# Tuning a nanobody against a Streptomyces thioredoxin domain-containing protein

The target is a thioredoxin domain-containing protein from Streptomyces. The site is a mostly helical surface with an adjoining loop, mixing hydrophobic and charged side chains.

Target sequence: MAVTPLTSLSAFEQAIAGGTPAVVGFCATWAGLCRAIGPVFERYSELPEFTETVGFYRVDIDEAAAVARRADVGPVPVFMAFREGTRIAESVAPDPGSLRELIAKVSTMGTP

Starting nanobody: EVQLVESGGGLVQAGGSLRLSCVASGITIDGRWMAWYRQPPGNERDWVATIYRDETFYADSVKGRFTVSRDNAKNTLYLQMNSLEPEDTATYYCWDWPRNIWGQGTLVTVSS

The predicted pose of the binder on its target:
């Protein structure tokens, strides 16, 4: 399952509202670090241990500025995890290992 | 002082191969998150390939044709480029995280 882009506030609110943890990557096309970590996030989203336990999303902060403001996004890249509308974890500018740890941590939090 | 020095660029006919090198000094590259980017003439810098520990990641446009690797004994990152196309013409840059350090670039020109 590929990472799903979120382009509107309503799509974002729907994505984070469910019982399945949602990991949202906030990025901009001009940020070189975003370009490097994006493919990593995509590969991790396809790992069997995560595909049924975590929803994977991305937000372009310039194209979906309202979402970036709603999530209080500062420096990019930043990855935030949500469950039932509540932010439960955050990692600013992670390396691939730190990103995988965030995903793995929230994947075990799938019970309501 | 951390420095990255790219080399191996040149003029090559379509269908040909080149291997780019990025020699690092001031850091030990083993396990580090490093990448290759390229900047086509008159265009923005674009991501090509990433290596992190034993994991490699590729842009769709180069997948199956390019291979990133490193030789820890020589403290050198490589990009093996096969089946080159004119669209691969660009200045290629080596990149290192977390210092966000770039090399000076090496020019690759692919003639039709």

All structures and binding effects here come from computation, not from experiments. Numbering is sequential along each chain and follows no antibody scheme.

At the start, binder W33, W95 and W97 gather around target L33. Binder Y52 lies against target D95, P96 and G97, while binder F57 covers target P39, V40 and R43. Each mutant is built on the best design so far, the current lead.

## 1. Y52→F, F57→L, W97→Y

Benchmarked against the starting design, the Y52→F, F57→L, W97→Y mutant ranks higher for predicted binding. Without its hydroxyl, binder F52 loses a hydrogen bond to the target's G97 backbone but stays against D95 and P96. Binder L57 keeps target V40 and R43 while releasing P39, and binder Y97 keeps target L33 while releasing D95.

Elsewhere, binder E55 gains a salt bridge to target R100, binder D46 loses one to target R35, and binder Y37 moves its hydrogen bond from the backbone of target G32 to that of R35. Smaller side chains may let the interface settle differently. All three mutations carry forward.

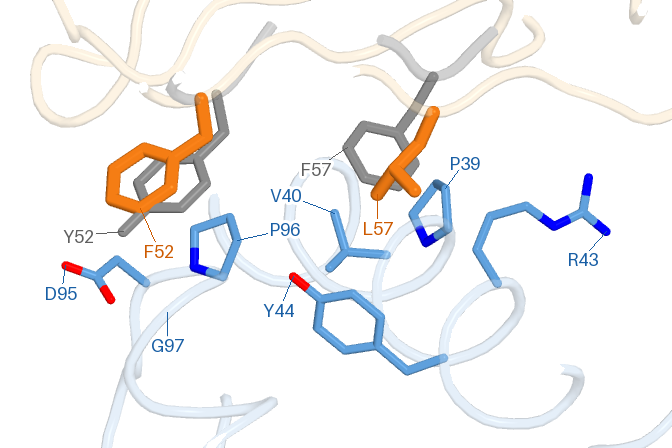
Y52→F and F57→L near target V40, R43, D95 and P96, with old side chains gray, new ones orange and target residues blue. Each close-up shows one of several predicted models, with close polar atoms joined by dashes; the description keeps to bonds found in a majority of the models.

## 2. T50→A, A59→N

Let's talk about T50→A with A59→N. The pair is predicted to hurt binding badly. In the current lead, binder T50 only grazes target V40, as binder A59 does target R43. The mutant has no reliable docked structure, and such light contacts don't explain the loss. Both mutations are dropped.

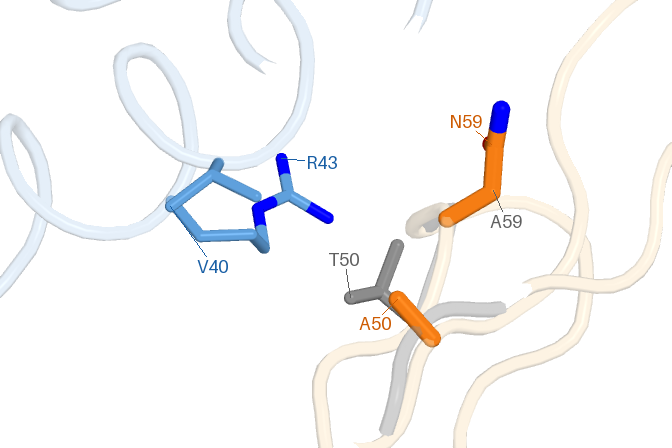
T50→A and A59→N, overlaid on the earlier design's pose, beside target V40 and R43.

## 3. F52→S, Y58→E, Y97→S

Taken as a whole, the F52→S, Y58→E, Y97→S mutant is expected to bind far less tightly than the current lead. Binder F52 normally rests on target D95 and P96, binder Y97 on target L33, and the backbone of binder Y58 hydrogen-bonds to target R43. No trustworthy pose emerges, but serines are plausibly too small and polar to replace those rings. The lead stands.

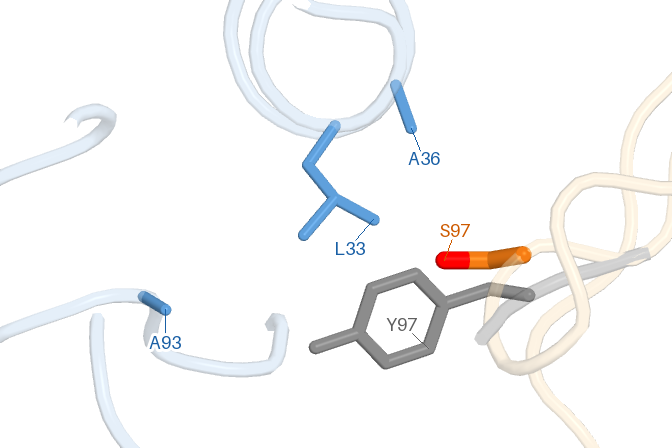
Y97→S, overlaid on the earlier design's pose, with target L33, A36 and A93.

## 4. L57→M, N100→D

In the L57→M, N100→D mutant, predicted recognition of the target is greatly improved over the current lead. Binder M57 retains target V40 and R43 and also reaches Y44, as a longer, flexible hydrophobic chain can. Binder N100 only brushes target G32, and its replacement makes no consistent contact.

A close approach between two acids, binder D60 and target E46, also disappears. Better packing and less repulsion could both contribute, but neither mutation is tested alone. This becomes the current lead.

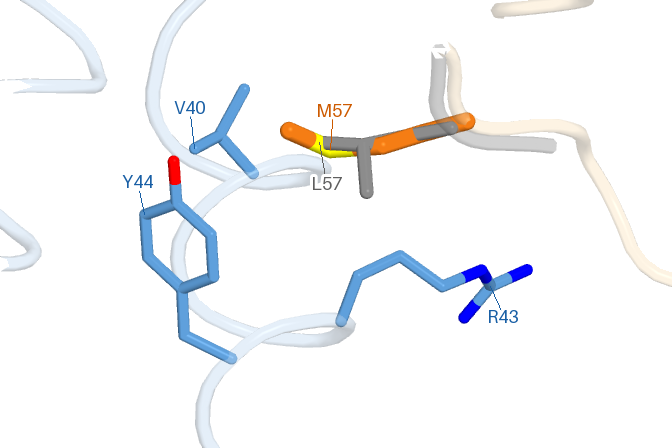
L57→M beside target V40, R43 and Y44.

## 5. E55→N, A59→S

E55→N with A59→S is likely a major setback for modelled binding. In the lead, binder E55 lies against target Y44, hydrogen-bonds to it and forms a salt bridge with target R100. Asparagine is shorter and neutral, so it cannot keep that charge pair.

Binder A59 hardly meets target R43, which makes E55→N the likelier culprit, though the mutant yields no dependable pose to check. Neither mutation is kept.

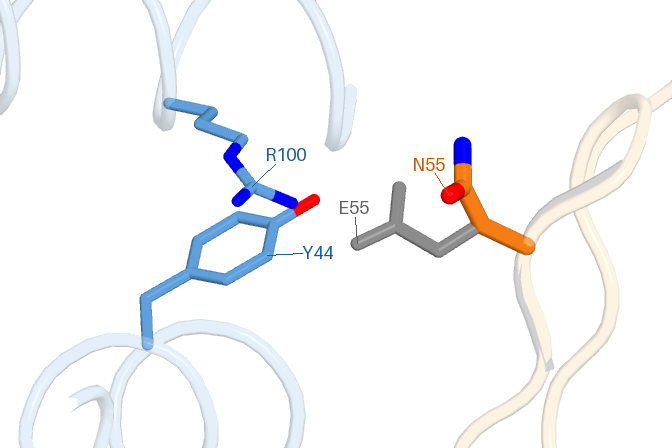
E55→N, placed on the earlier design's pose, with target Y44 and R100.

## 6. F52→Y, M57→F, Y97→W

For this binder, F52→Y, M57→F and Y97→W together strongly hinder predicted binding. These restore the starting aromatics. Binder Y52 adds a hydrogen bond to target D95 and contact with G97, and binder W97 reaches target D95 as well as L33.

Against that, binder F57 loses target V40 and binder W47 loses target R43. The added bulk may spoil the fit by more than the new contacts repay. The lead is unchanged.

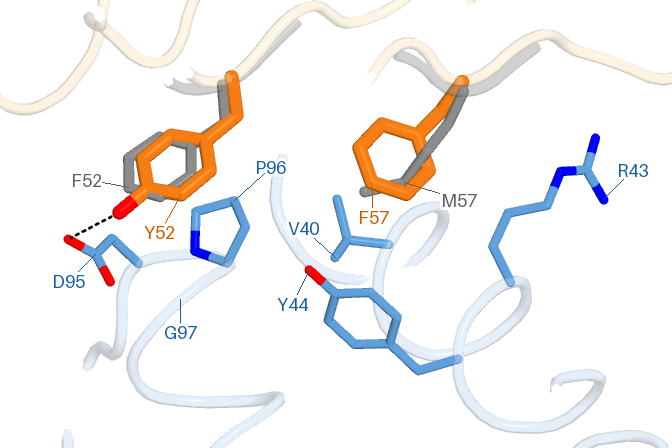
F52→Y and M57→F with target V40, R43, Y44, D95, P96 and G97.

## 7. F52→W, Y58→M, Y97→S

Benchmarked against the current lead, the F52→W, Y58→M, Y97→S mutant ranks far lower for computed binding. Binder residue 52 moves from target D95 and P96 to P96 and G97, and binder S97 only skims target L33 and A36. Binder M58 keeps the hydrogen bond to target R43, which uses the binder's backbone.

Binder Y37 and W102 gain packing against target R35, but binder E55 loses its hold on target Y44, perhaps disturbed by the larger ring. The mutant is discarded.

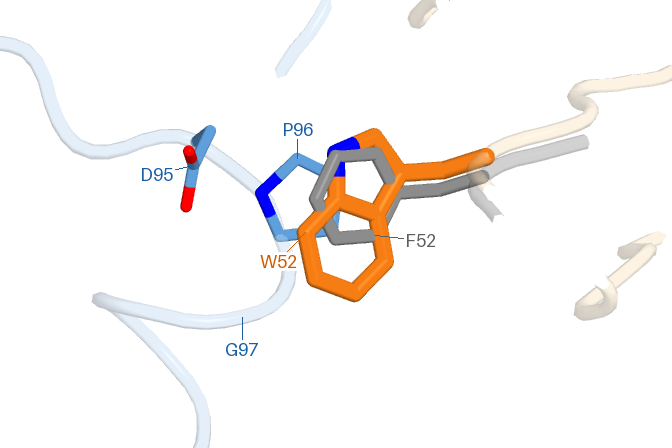
F52→W beside target D95, P96 and G97.

## 8. F52→W, Y97→L

Now for F52→W with Y97→L. This pair sharply reduces predicted binding, and no convincing complex forms. It replaces the rings resting on target D95, P96 and L33. Both new residues are hydrophobic, so shape is a likelier problem than polarity. Tryptophan at binder position 52 is again a suspect, though never isolated. The lead stays.

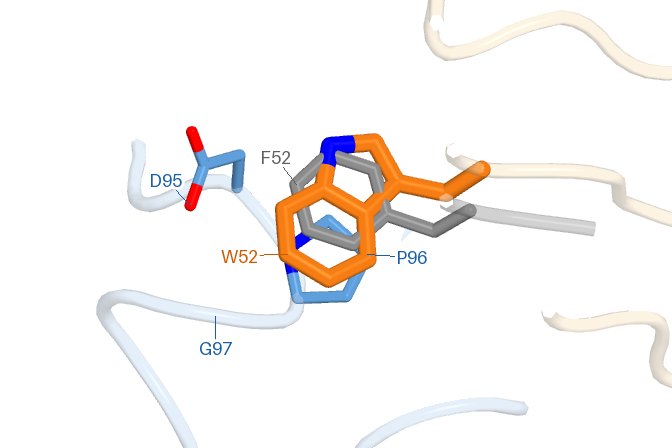
F52→W shown with target residues D95 through G97.

## 9. F52→M, Y58→G, Y97→H

Taken together, F52→M, Y58→G and Y97→H are expected to leave binding much weaker than in the current lead. With the pose uncertain, any reason is inference. Methionine offers no flat face to target P96, histidine is a more polar partner for target L33, and glycine may loosen the binder backbone that bonds to target R43. None carries forward.

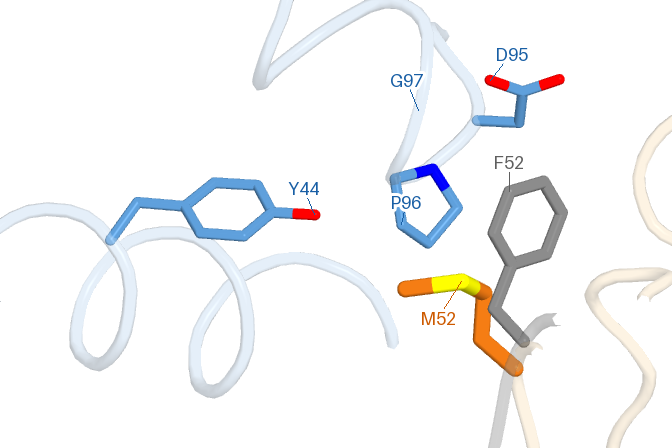
F52→M near target Y44, D95, P96 and G97.

## 10. W33→M, T50→P

In the W33→M, T50→P mutant, modelled recognition is far poorer than in the current lead. Binder W33 spans target A36, I37, D95 and P96, joining two parts of the site with one broad ring. Methionine probably covers less, while proline could distort the binder strand passing target V40. No credible pose is available to separate these ideas, and the lead holds.

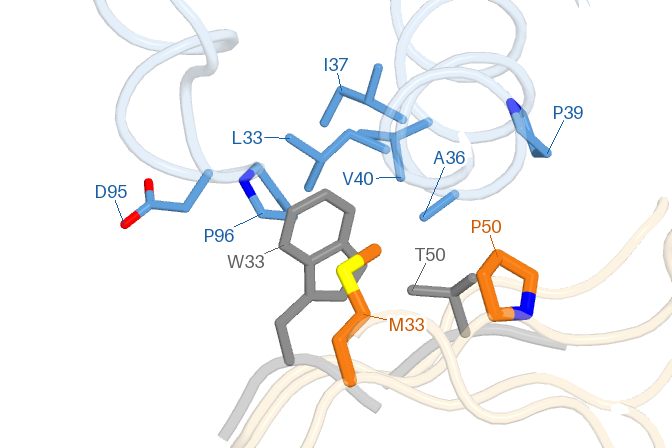
W33→M and T50→P near target A36, I37, V40, D95 and P96.

## 11. F52→Y, M57→F

F52→Y with M57→F is likely a large step backward in predicted binding. This is mutant 6 without Y97→W, so the pair is enough to do the damage. Binder Y52 again adds a hydrogen bond to target D95 and contact with G97, while binder F57 touches target V40, R43 and Y44, just as methionine does. The contacts don't account for the drop, and the pair is rejected.

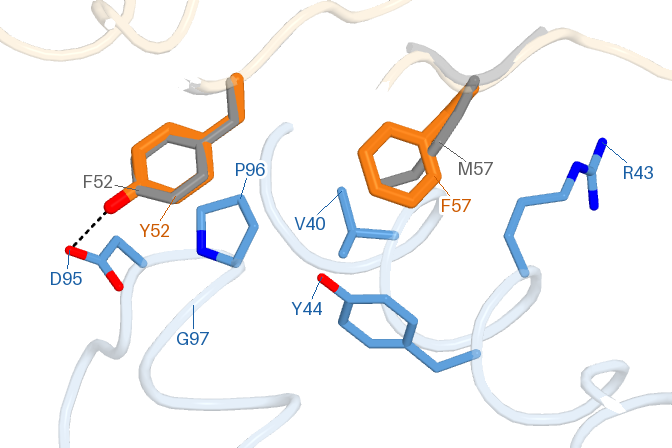
F52→Y and M57→F alongside target V40, R43, Y44, D95 and P96.

## 12. Y58→W, A59→T, Y97→E

For this binder, combining Y58→W, A59→T and Y97→E severely hinders computed binding. The first two add bulk near target R43, and the third puts a charge where tyrosine lies against target L33. Burying glutamate beside leucine would be costly, but without a settled pose that remains a guess. The lead remains in place.

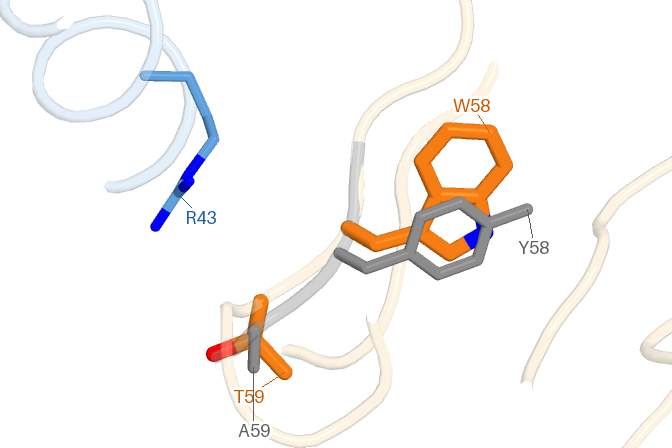
Y58→W and A59→T next to target R43.

## 13. W33→R, T50→S, P98→T

Compared with the current lead, the W33→R, T50→S, P98→T mutant ranks much lower for predicted binding and cannot be placed reliably. Arginine seems a poor match for the largely nonpolar patch of target A36, I37 and P96, even with D95 nearby. Binder T50 and P98 make only glancing contact with target V40 and L33, respectively, though losing proline could loosen CDR3. All three are dropped.

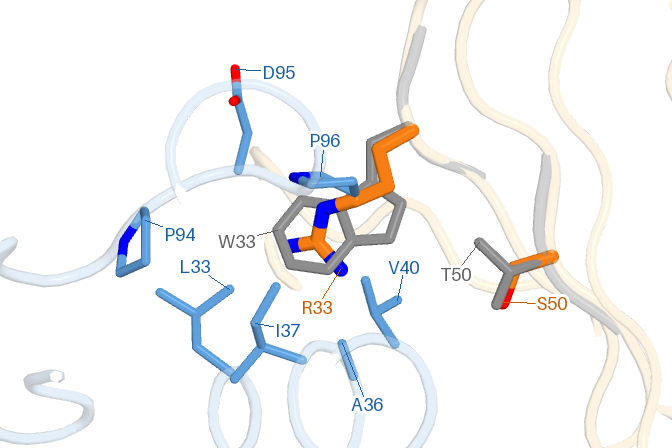
W33→R and T50→S, overlaid on the earlier design's pose, near target A36, I37, V40, D95 and P96.

## 14. M57→L, A59→M, Y97→V

Let's talk about M57→L, A59→M and Y97→V. Together they help predicted binding. Binder L57 keeps target V40, R43 and Y44, and binder M59, like alanine, scarcely touches target R43. Binder V97 sits on target A36, whereas tyrosine sits on L33.

Binder Y37 now packs against target R35, and binder T50 against target V40. The compact valine may let the helix sit closer, although no single mutation can take the credit. The gain comes despite binder D60 approaching target E46 again. This becomes the current lead.

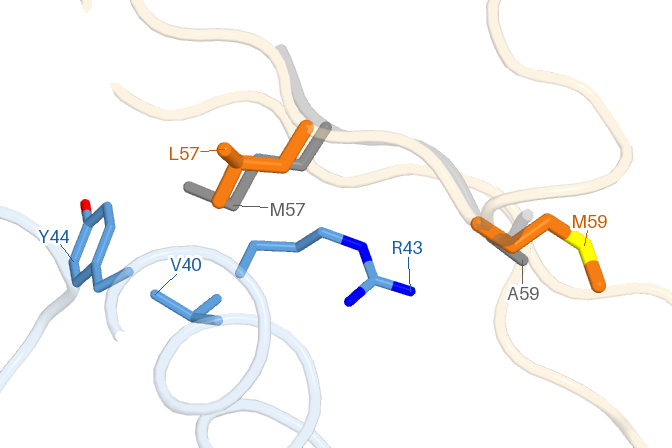
M57→L and A59→M beside target V40, R43 and Y44.

## 15. W33→D, F52→L, M59→S

Taken as a set, W33→D, F52→L and M59→S are predicted to give far looser binding than the current lead. The nanobody docks differently, with positions 33 and 52 both leaving target D95 and P96. Binder D33 forms a salt bridge with target R43, binder L52 lands on target P39, V40 and R43, and binder S59 has no stable partner. The new charge pair apparently cannot replace the aromatic packing, so the lead stands.

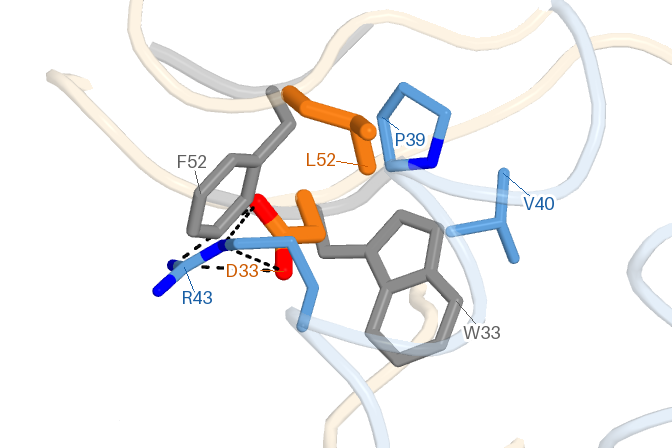
W33→D and F52→L, with the old binder overlaid on the new pose, near target P39, V40 and R43.

## 16. L57→F, W95→M, V97→L

In the L57→F, W95→M, V97→L mutant, computed recognition is much poorer than in the current lead. Binder W95 rests on target R35 and A36, but methionine makes no lasting contact. Binder F57 trades target Y44 for P39, and binder L97 adds target L33.

The pose shifts, restoring the starting contacts of binder Y37 and D46 while pulling binder W47 off target R43 and binder T50 off target V40. The missing tryptophan and the added bulk at 57 are both plausible causes. The mutant is discarded.

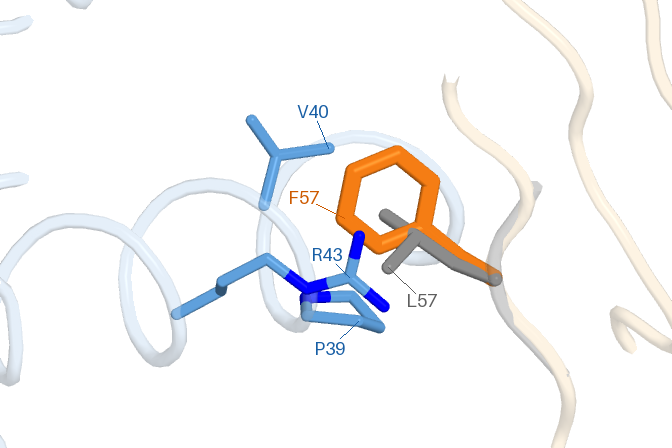
L57→F, with the old binder overlaid on the new pose, near target P39, V40 and R43.

## The final design and what the target favors

Mutant 14 is the overall best, with a confidently modelled interface and far better predicted binding than the start. Its net mutations are Y52→F, F57→L, A59→M, W97→V and N100→D.

Final nanobody: EVQLVESGGGLVQAGGSLRLSCVASGITIDGRWMAWYRQPPGNERDWVATIFRDETLYMDSVKGRFTVSRDNAKNTLYLQMNSLEPEDTATYYCWDVPRDIWGQGTLVTVSS

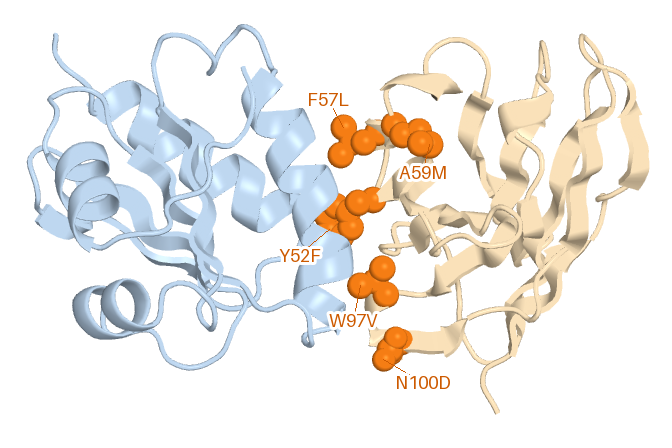
The whole final complex, with the target pale blue, the binder pale orange and side chains that differ from the start as orange spheres.

The predictions favor an aromatic core: binder W33 across target A36, I37, D95 and P96, binder F52 on target D95 through G97, and binder W95 on target R35 and A36. The binder's framework contributes too, with Y37 on target R35 and W47 on target P39 and R43. Acidic residues meet the target's arginines, binder E55 pairing with target R100 while bonding to Y44, and binder D60 pairing with target R43.

Around that core, the models prefer aliphatic side chains: leucine or methionine at binder position 57 and, in the best combination, valine at 97. Because the mutations all come in groups, these preferences are inferences. The predictions disfavor combinations that remove binder W33, W95 or the charge at 55, replace F52, return phenylalanine to 57, or put serine, histidine or glutamate at 97, even when a new hydrogen bond or salt bridge appears.